# Substitutions in a helical minibinder against a Nudix hydrolase domain-containing protein

The starting design is a 69-residue minibinder that rests two of its helices against the target, a Nudix hydrolase domain-containing protein.

Target: MIYKSPKLTADCVIFKDGGLVLIKRDKYPFEGSCALPGGFVEYGETVEQACTREVKEETGLDISELELIGVYSEPDRDPRGHTVTVAFLAGSVSGEQKAGDDAREVEVVRDWQDLKLAFDHNKIVDEAWKIFKGKSNGN

Starting binder: SFEKMYNEHIMKEMFRIAFQLEDKGKLKQSSDLFSIAHDLGLPEVGMSDEEVQAAYEKERELFLAKLAQ

Co-folded model of the target and the binder:
């Protein structure tokens, strides 16, 4: 599947309980891989609103105080077609991630640095970790 | 059409984020995003160069106003 024009998504890095909040993809592309929660920006919403909505939908978590990590726009980052993602670091997170019969779809992973994530999400998380650690160390 | 409205919405969001990136010193990411946003506004998606420039200037004004708060 190839998009004819660039699509815009938002993705969110959330550090919670000493781990990274990830979802397990159940569809092409990267089926079976972990990815950051996120999704397409809809008509009428900001990228921040899309980010918050997708995180709530996919994980059940409420996030706020989003910090812009950057924009990742390599044309081939998404096999479906040209996508551009706006990546955020959540400054605040509350609630409990989804539980139940699909609990494996949402994971808080402590050893995320050993995982190959979907898309270019490893690059995003690496940058977010620098920001997050800087806050803890620099006060 | 809805596709044109959607692409115009996305173009405006990209301009808005690109100004934030520029302000943070992420100049390559900002430049890339401005270019992508401009292409979304080109005549093949229904906007003239003048319309794209007007949208750019409007988002610039909004960004500058936000900085002044």
């Amino acid at each position: 599947m190839i998009y004819k024009s660039p699509k815009l998504t938002a993705d969110c890095v959330i550090f919670k309980d000493g781990g990274l909040v990830l979802i397990k993809r159940d569809k092409y592309p990267f089926e079976g891989s972990c990815a950051l929660p996120g999704g397409f920006v809809e008509y009428g919403e900001t990228v921040e609103q899309a980010c918050t909505r997708e995180v709530k939908e996919e994980t059940g978590l409420d996030i706020s105080e989003l910090e812009l990590i950057g924009v990742y726009s390599e044309p081939d980052r998404d096999p479906r077609g040209h996508t551009v993602t706006v990546a955020f670091l959540a400054g605040s997170v509350s609630g409990e991630q989804k539980a139940g019969d699909d609990a494996r779809e949402v994971e808080v992973v402590r050893d995320w640095q050993d995982l190959k994530l979907a898309f270019d999400h490893n690059k995003i998380v690496d940058e977010a970790w620098k920001i997050f650690k800087g806050k803890s160390n620099g006060n | 059409s809805f596709e044109k409205m959607y692409n115009e919405h996305i173009m405006k969001e990209m301009f808005r984020i690109a100004f934030q990136l520029e302000d943070k010193g992420k100049l390559k990411q900002s430049s890339d995003l401005f270019s992508i946003a401009h292409d979304l506004g080109l005549p093949e998606v229904g906007m003239s160069d003048e319309e794209v420039q007007a949208a750019y200037e409007k988002e610039r004004e909004l960004f500058l106003a936000k900085l002044a708060q």

Helix 1 of the binder runs along the target's V41–E45 loop and across strand residues including L8, V84 and V86. Helix 2 lies alongside, reaching the target's G70, V71, P6 and H82. All structures and binding effects here come from computation, and none has been measured. Each trial makes one substitution in the incumbent, the best design so far, and is compared with it.

## Trial 1: E44→F

Binder E44, in helix 2, makes no consistent contact with the target. Replacing it with phenylalanine is predicted to improve binding. The new ring lies against the target's Y3, K4, S5 and P6, and probably helps by covering a stretch that the flexible, charged glutamate left unused. F44 joins the incumbent.

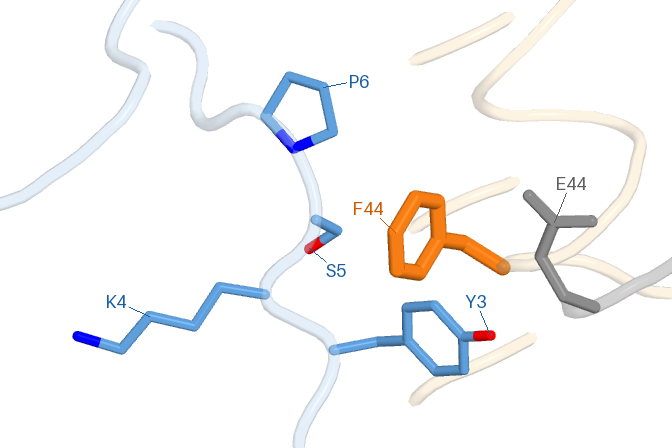
E44→F beside target Y3, K4, S5 and P6, with the old binder overlaid on the new pose, the old side chain gray, the new one orange and target residues blue. Here and below, any dashes link polar atoms that lie close in one sampled model; only those that persist from model to model count as bonds in the text.

## Trial 2: K26→L

K26 sits in a binder loop and only grazes the target's I69 and E127. With leucine, predicted affinity is essentially unchanged. L26 brushes target I69 and G70, apparently too lightly for its hydrophobicity to pay off. The incumbent keeps K26.

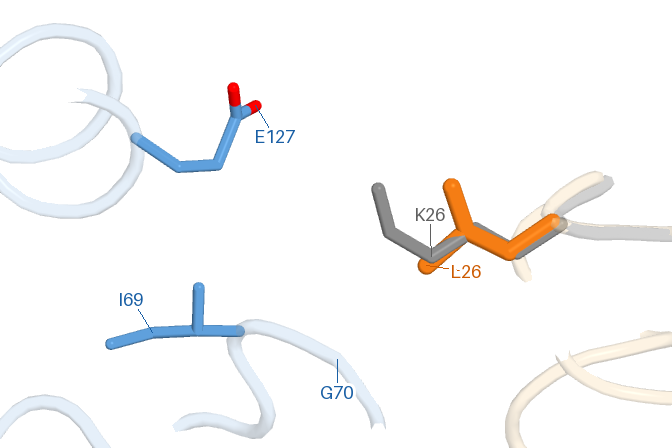
K26→L with target I69, G70 and E127.

## Trial 3: Y56→I

Y56 belongs to the binder's helix 3 and has no lasting target contact. Isoleucine here is predicted to impair binding severely, and is dropped.

I56 does not engage the target either, but binder F44 loses target K4, S5 and P6. New salt bridges, from binder K24 to target E67 and binder K26 to target E127, do not compensate. Perhaps the large tyrosine supports the fold that positions helix 2.

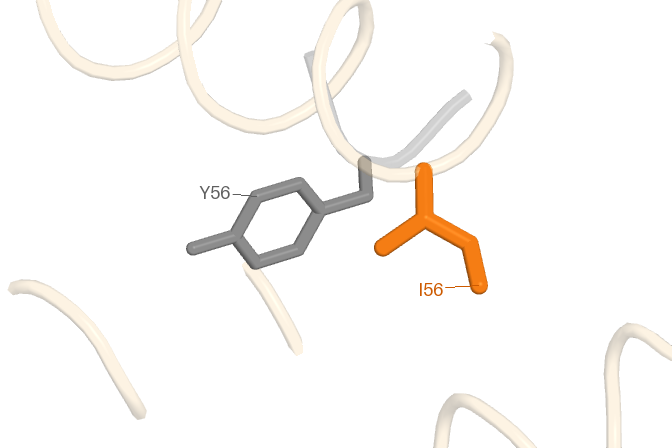
Y56→I, with no target residue close enough to draw.

## Trial 4: D32→L

Binder D32, in helix 2, makes only glancing contact with target S73. Predicted affinity is much lower with leucine, so D32 stays.

The leucine gets no better hold on S73, while three contacts disappear: binder M14 with target V84, binder I36 with target H82, and binder F44 with target K4. A polar side chain may suit this spot beside a serine, though the contacts do not explain so large a drop.

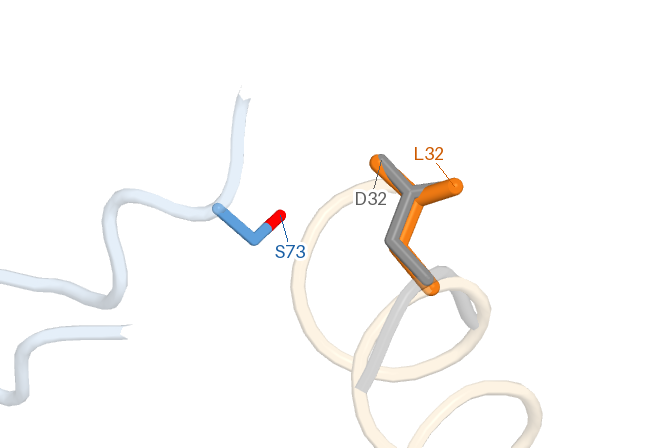
D32→L with target S73.

## Trial 5: N7→D

N7, in the binder's helix 1, lightly touches target S5. Swapping its amide for aspartate's carboxylate is predicted to impair binding sharply.

The S5 contact goes, binder F44 loses target K4 and S5, and binder I36 loses target H82, although binder K26 gains a salt bridge to target E127. Aspartate is charged and lacks asparagine's side-chain hydrogen-bond donor, and either difference could unsettle this edge of the interface. N7 is retained.

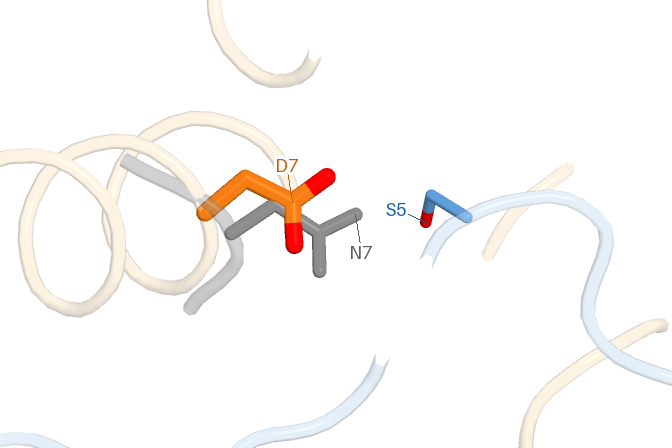
N7→D with target S5.

## Trial 6: P43→E

Binder P43 lies in helix 2, next to F44, without regular contact with the target. Glutamate gives a higher predicted affinity.

E43 forms no steady contact either, so the interface offers no direct explanation. Proline lacks a backbone NH and restricts backbone geometry, and replacing it may let the helix present F44 more comfortably. The incumbent now carries E43 and F44.

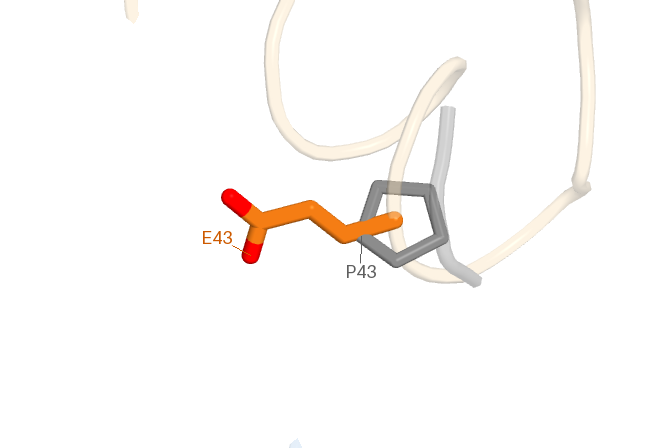
P43→E, with no target residue near enough to show.

## Trial 7: I17→V

I17, in the binder's helix 1, rests against target V86. Shortening it to valine makes no appreciable difference to predicted binding. V17 keeps V86 and adds target V47, which binder E13 stops packing against. Either branched hydrophobic residue seems adequate, and I17 remains.

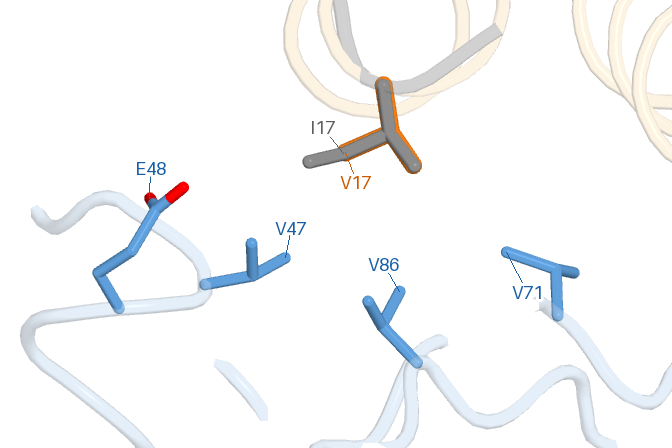
I17→V with target V47, E48, V71 and V86.

## Trial 8: L33→E

Binder L33, in helix 2, sits against V71 on a target strand. The substitution to glutamate is predicted to impair binding and is not kept.

E33 still reaches V71, but a carboxylate is costly to bury against valine, which is the likely problem. Binder Q29 also loses target G70 and binder I36 loses target H82, while binder N7 gains a hydrogen bond to target S5.

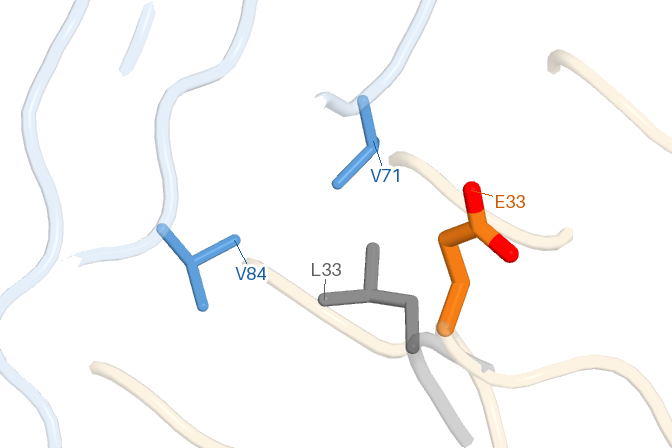
L33→E with target V71 and V84.

## Trial 9: L40→F

L40, in the binder's helix 2, skims the target's S5 and P6. Predicted affinity holds level with phenylalanine.

The ring settles against P6, but binder I36 loses that same proline, binder M14 loses target V84, and binder F44 loses target K4. The extra bulk seems to trade one contact for others. L40 stays.

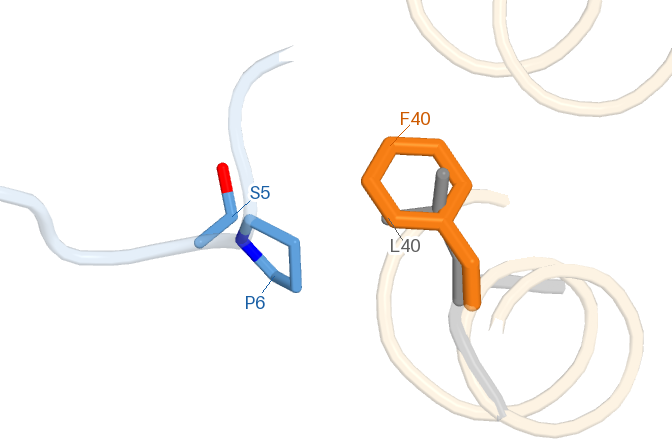
L40→F with target S5 and P6.

## Trial 10: I10→L

Binder I10, in helix 1, meets the hydrophobic target residues L8 and V41. Its isomer leucine leaves predicted binding about where it was.

L10 keeps both partners, suggesting that the exact branching matters little. Elsewhere, gains at target L68, P6 and Y3 accompany lost contacts at target V84 and H82. The incumbent keeps I10.

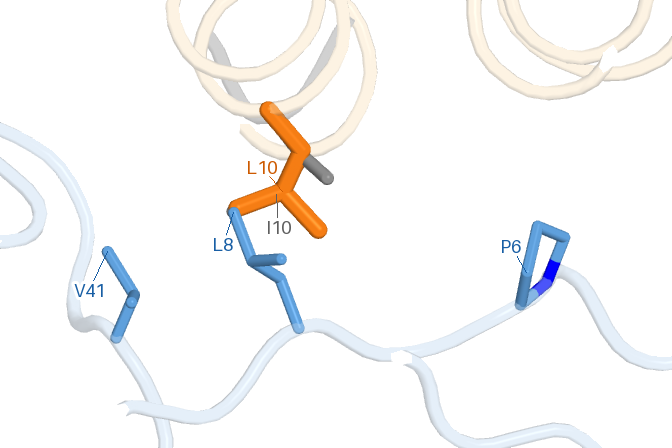
I10→L with target P6, L8 and V41.

## Trial 11: Q29→N

Q29, in the binder's helix 2, lies against target G70 and hydrogen-bonds to the backbone of target V71. Asparagine, one methylene shorter, is predicted to impair binding greatly.

N29 holds neither contact, and the binder moves on the target. Among the rearrangements, binder M14 trades target V84 for V71, binder L21 loses target G70, and binder Y6 loses target E42. The shorter amide probably cannot reach the strand backbone, removing an anchor for the pose. Q29 is retained.

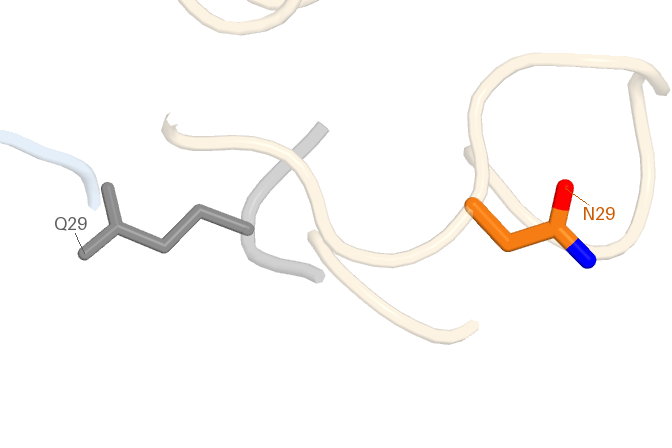
Q29→N with the old binder overlaid on the new pose and no target residue close enough to draw.

## Trial 12: Y6→W

Binder Y6, in helix 1, lies against target E42 and Y43 and hydrogen-bonds to the backbone of target V41. Tryptophan is predicted to bind about equally well. It keeps E42 and Y43 but gives up the hydrogen bond, a loss its larger ring may offset. Y6 stays.

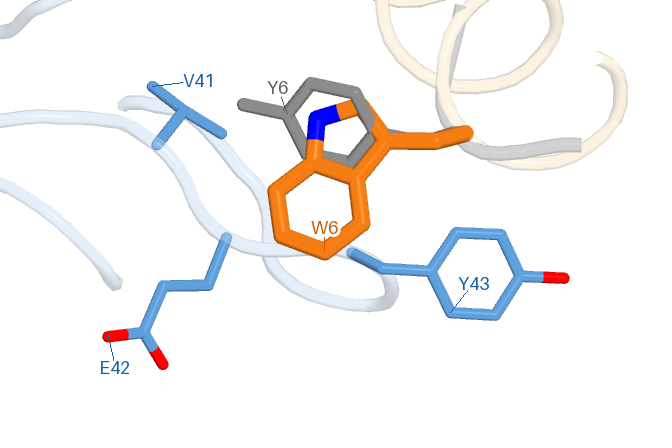
Y6→W with target V41, E42 and Y43.

## Trial 13: K24→S

K24, late in the binder's helix 1, has only marginal contact with target E67 and L68. Serine has little effect on predicted affinity. It no longer reaches the target reliably, which suggests the lysine contributes little despite the nearby acid. The incumbent is unchanged.

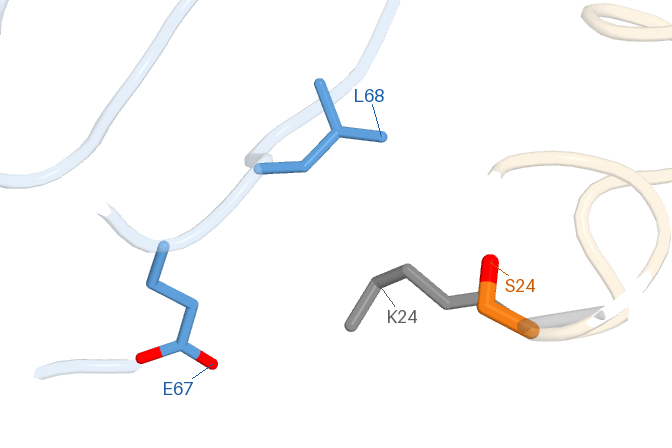
K24→S with target E67 and L68.

## Trial 14: M5→N

Binder M5, early in helix 1, leans on target Y43. With asparagine, predicted binding is much the same. N5 still touches that ring, so this contact apparently does not require a long hydrophobic side chain. M5 is kept.

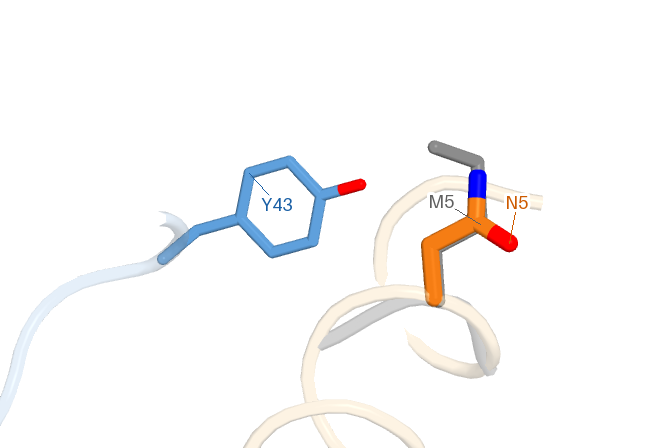
M5→N with target Y43.

## Trial 15: H9→E

H9, in the binder's helix 1, contacts target Y43 and G44 and hydrogen-bonds to the backbone of target G44 and E45. Glutamate produces no clear change in predicted affinity.

E9 retains only Y43. Binder N7 gains a hydrogen bond to target S5 and binder I17 adds target V47 and L68, while binder E13 and I36 each lose a contact. The gains may balance the losses, or the histidine's hydrogen bonds may be worth little. H9 stays.

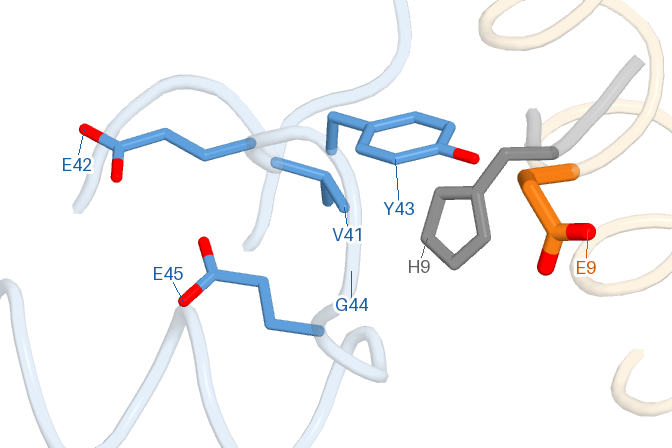
H9→E with target V41, E42, Y43, G44 and E45.

## Trial 16: L40→V

Binder L40, with its light touch on target S5 and P6, now becomes the smaller valine. Predicted affinity is again comparable to the incumbent's.

V40 rests on P6, binder I17 adds target L68, and binder K26 forms a salt bridge with target E127. Taken with the phenylalanine result, this suggests the position accepts hydrophobic residues of quite different sizes. L40 remains.

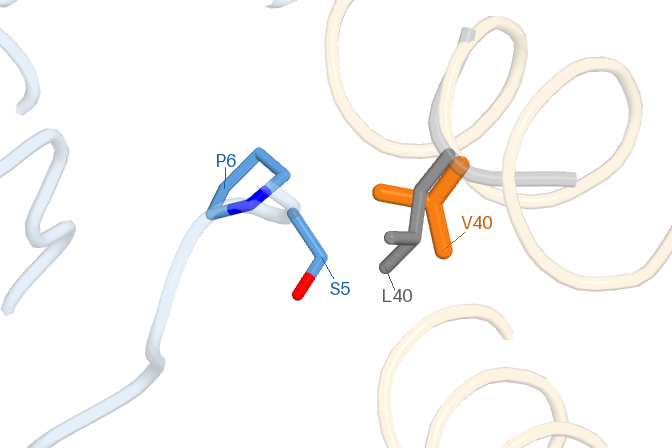
L40→V with target S5 and P6.

## Trial 17: H9→M

Methionine now replaces binder H9, which touches target Y43 and G44 and bonds to the loop's backbone. This is predicted to neither improve nor impair binding noticeably.

Like glutamate, M9 keeps only Y43, with similar reshuffling elsewhere. Since a charged and a nonpolar replacement are both tolerated, the histidine's hydrogen bonds look dispensable. The incumbent stands.

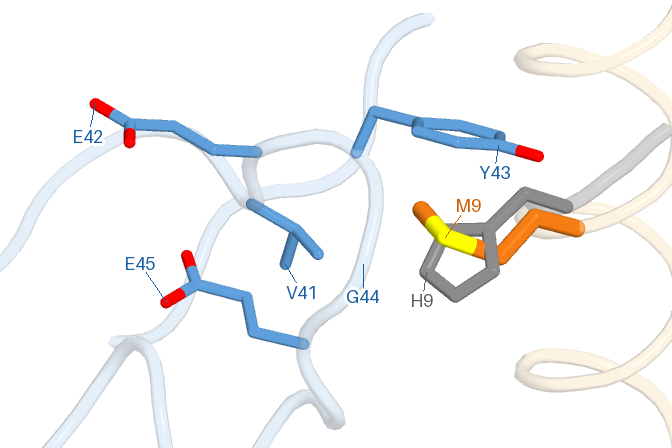
H9→M with target V41, E42, Y43, G44 and E45.

## The final design

The best design overall carries E44→F and P43→E. Its predicted affinity is much higher than the starting design's, and its interface is modelled with confidence.

Final binder: SFEKMYNEHIMKEMFRIAFQLEDKGKLKQSSDLFSIAHDLGLEFVGMSDEEVQAAYEKERELFLAKLAQ

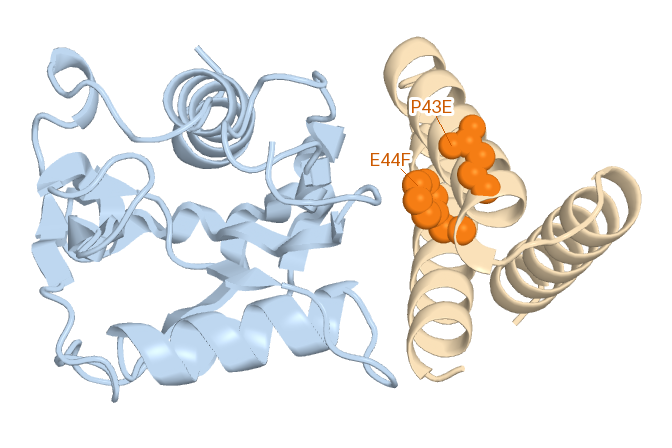
The whole final complex, with the target pale blue, the binder pale orange and the side chains that differ from the start as orange spheres.

## What this target wants from a binder

The predictions favor a hydrophobic center, with binder I10, M14, I17, L21, L33 and I36 covering the target's strands around L8, V71, V84 and V86. Leucine also serves at binder position 10 and valine at 17, but a negative charge at 33 is best avoided. Binder M14, L21 and I36 were not varied, nor were F2 against target Y43, E13 against the backbone of target V47, or R16 in its salt bridge with target E48, so their importance is inferred from contacts alone.

On helix 2, the predictions favor glutamine at 29, long enough to reach the backbone of target V71, and phenylalanine at 44 against target K4–P6, preceded by glutamate rather than proline. Binder positions 5, 6, 9, 24, 26 and 40 tolerate the alternatives tried without a predicted gain.

Finally, little contact does not make a position free to change. Binder N7, D32 and Y56 touch the target lightly or not at all, yet N7→D, D32→L and Y56→I each carry a large predicted cost.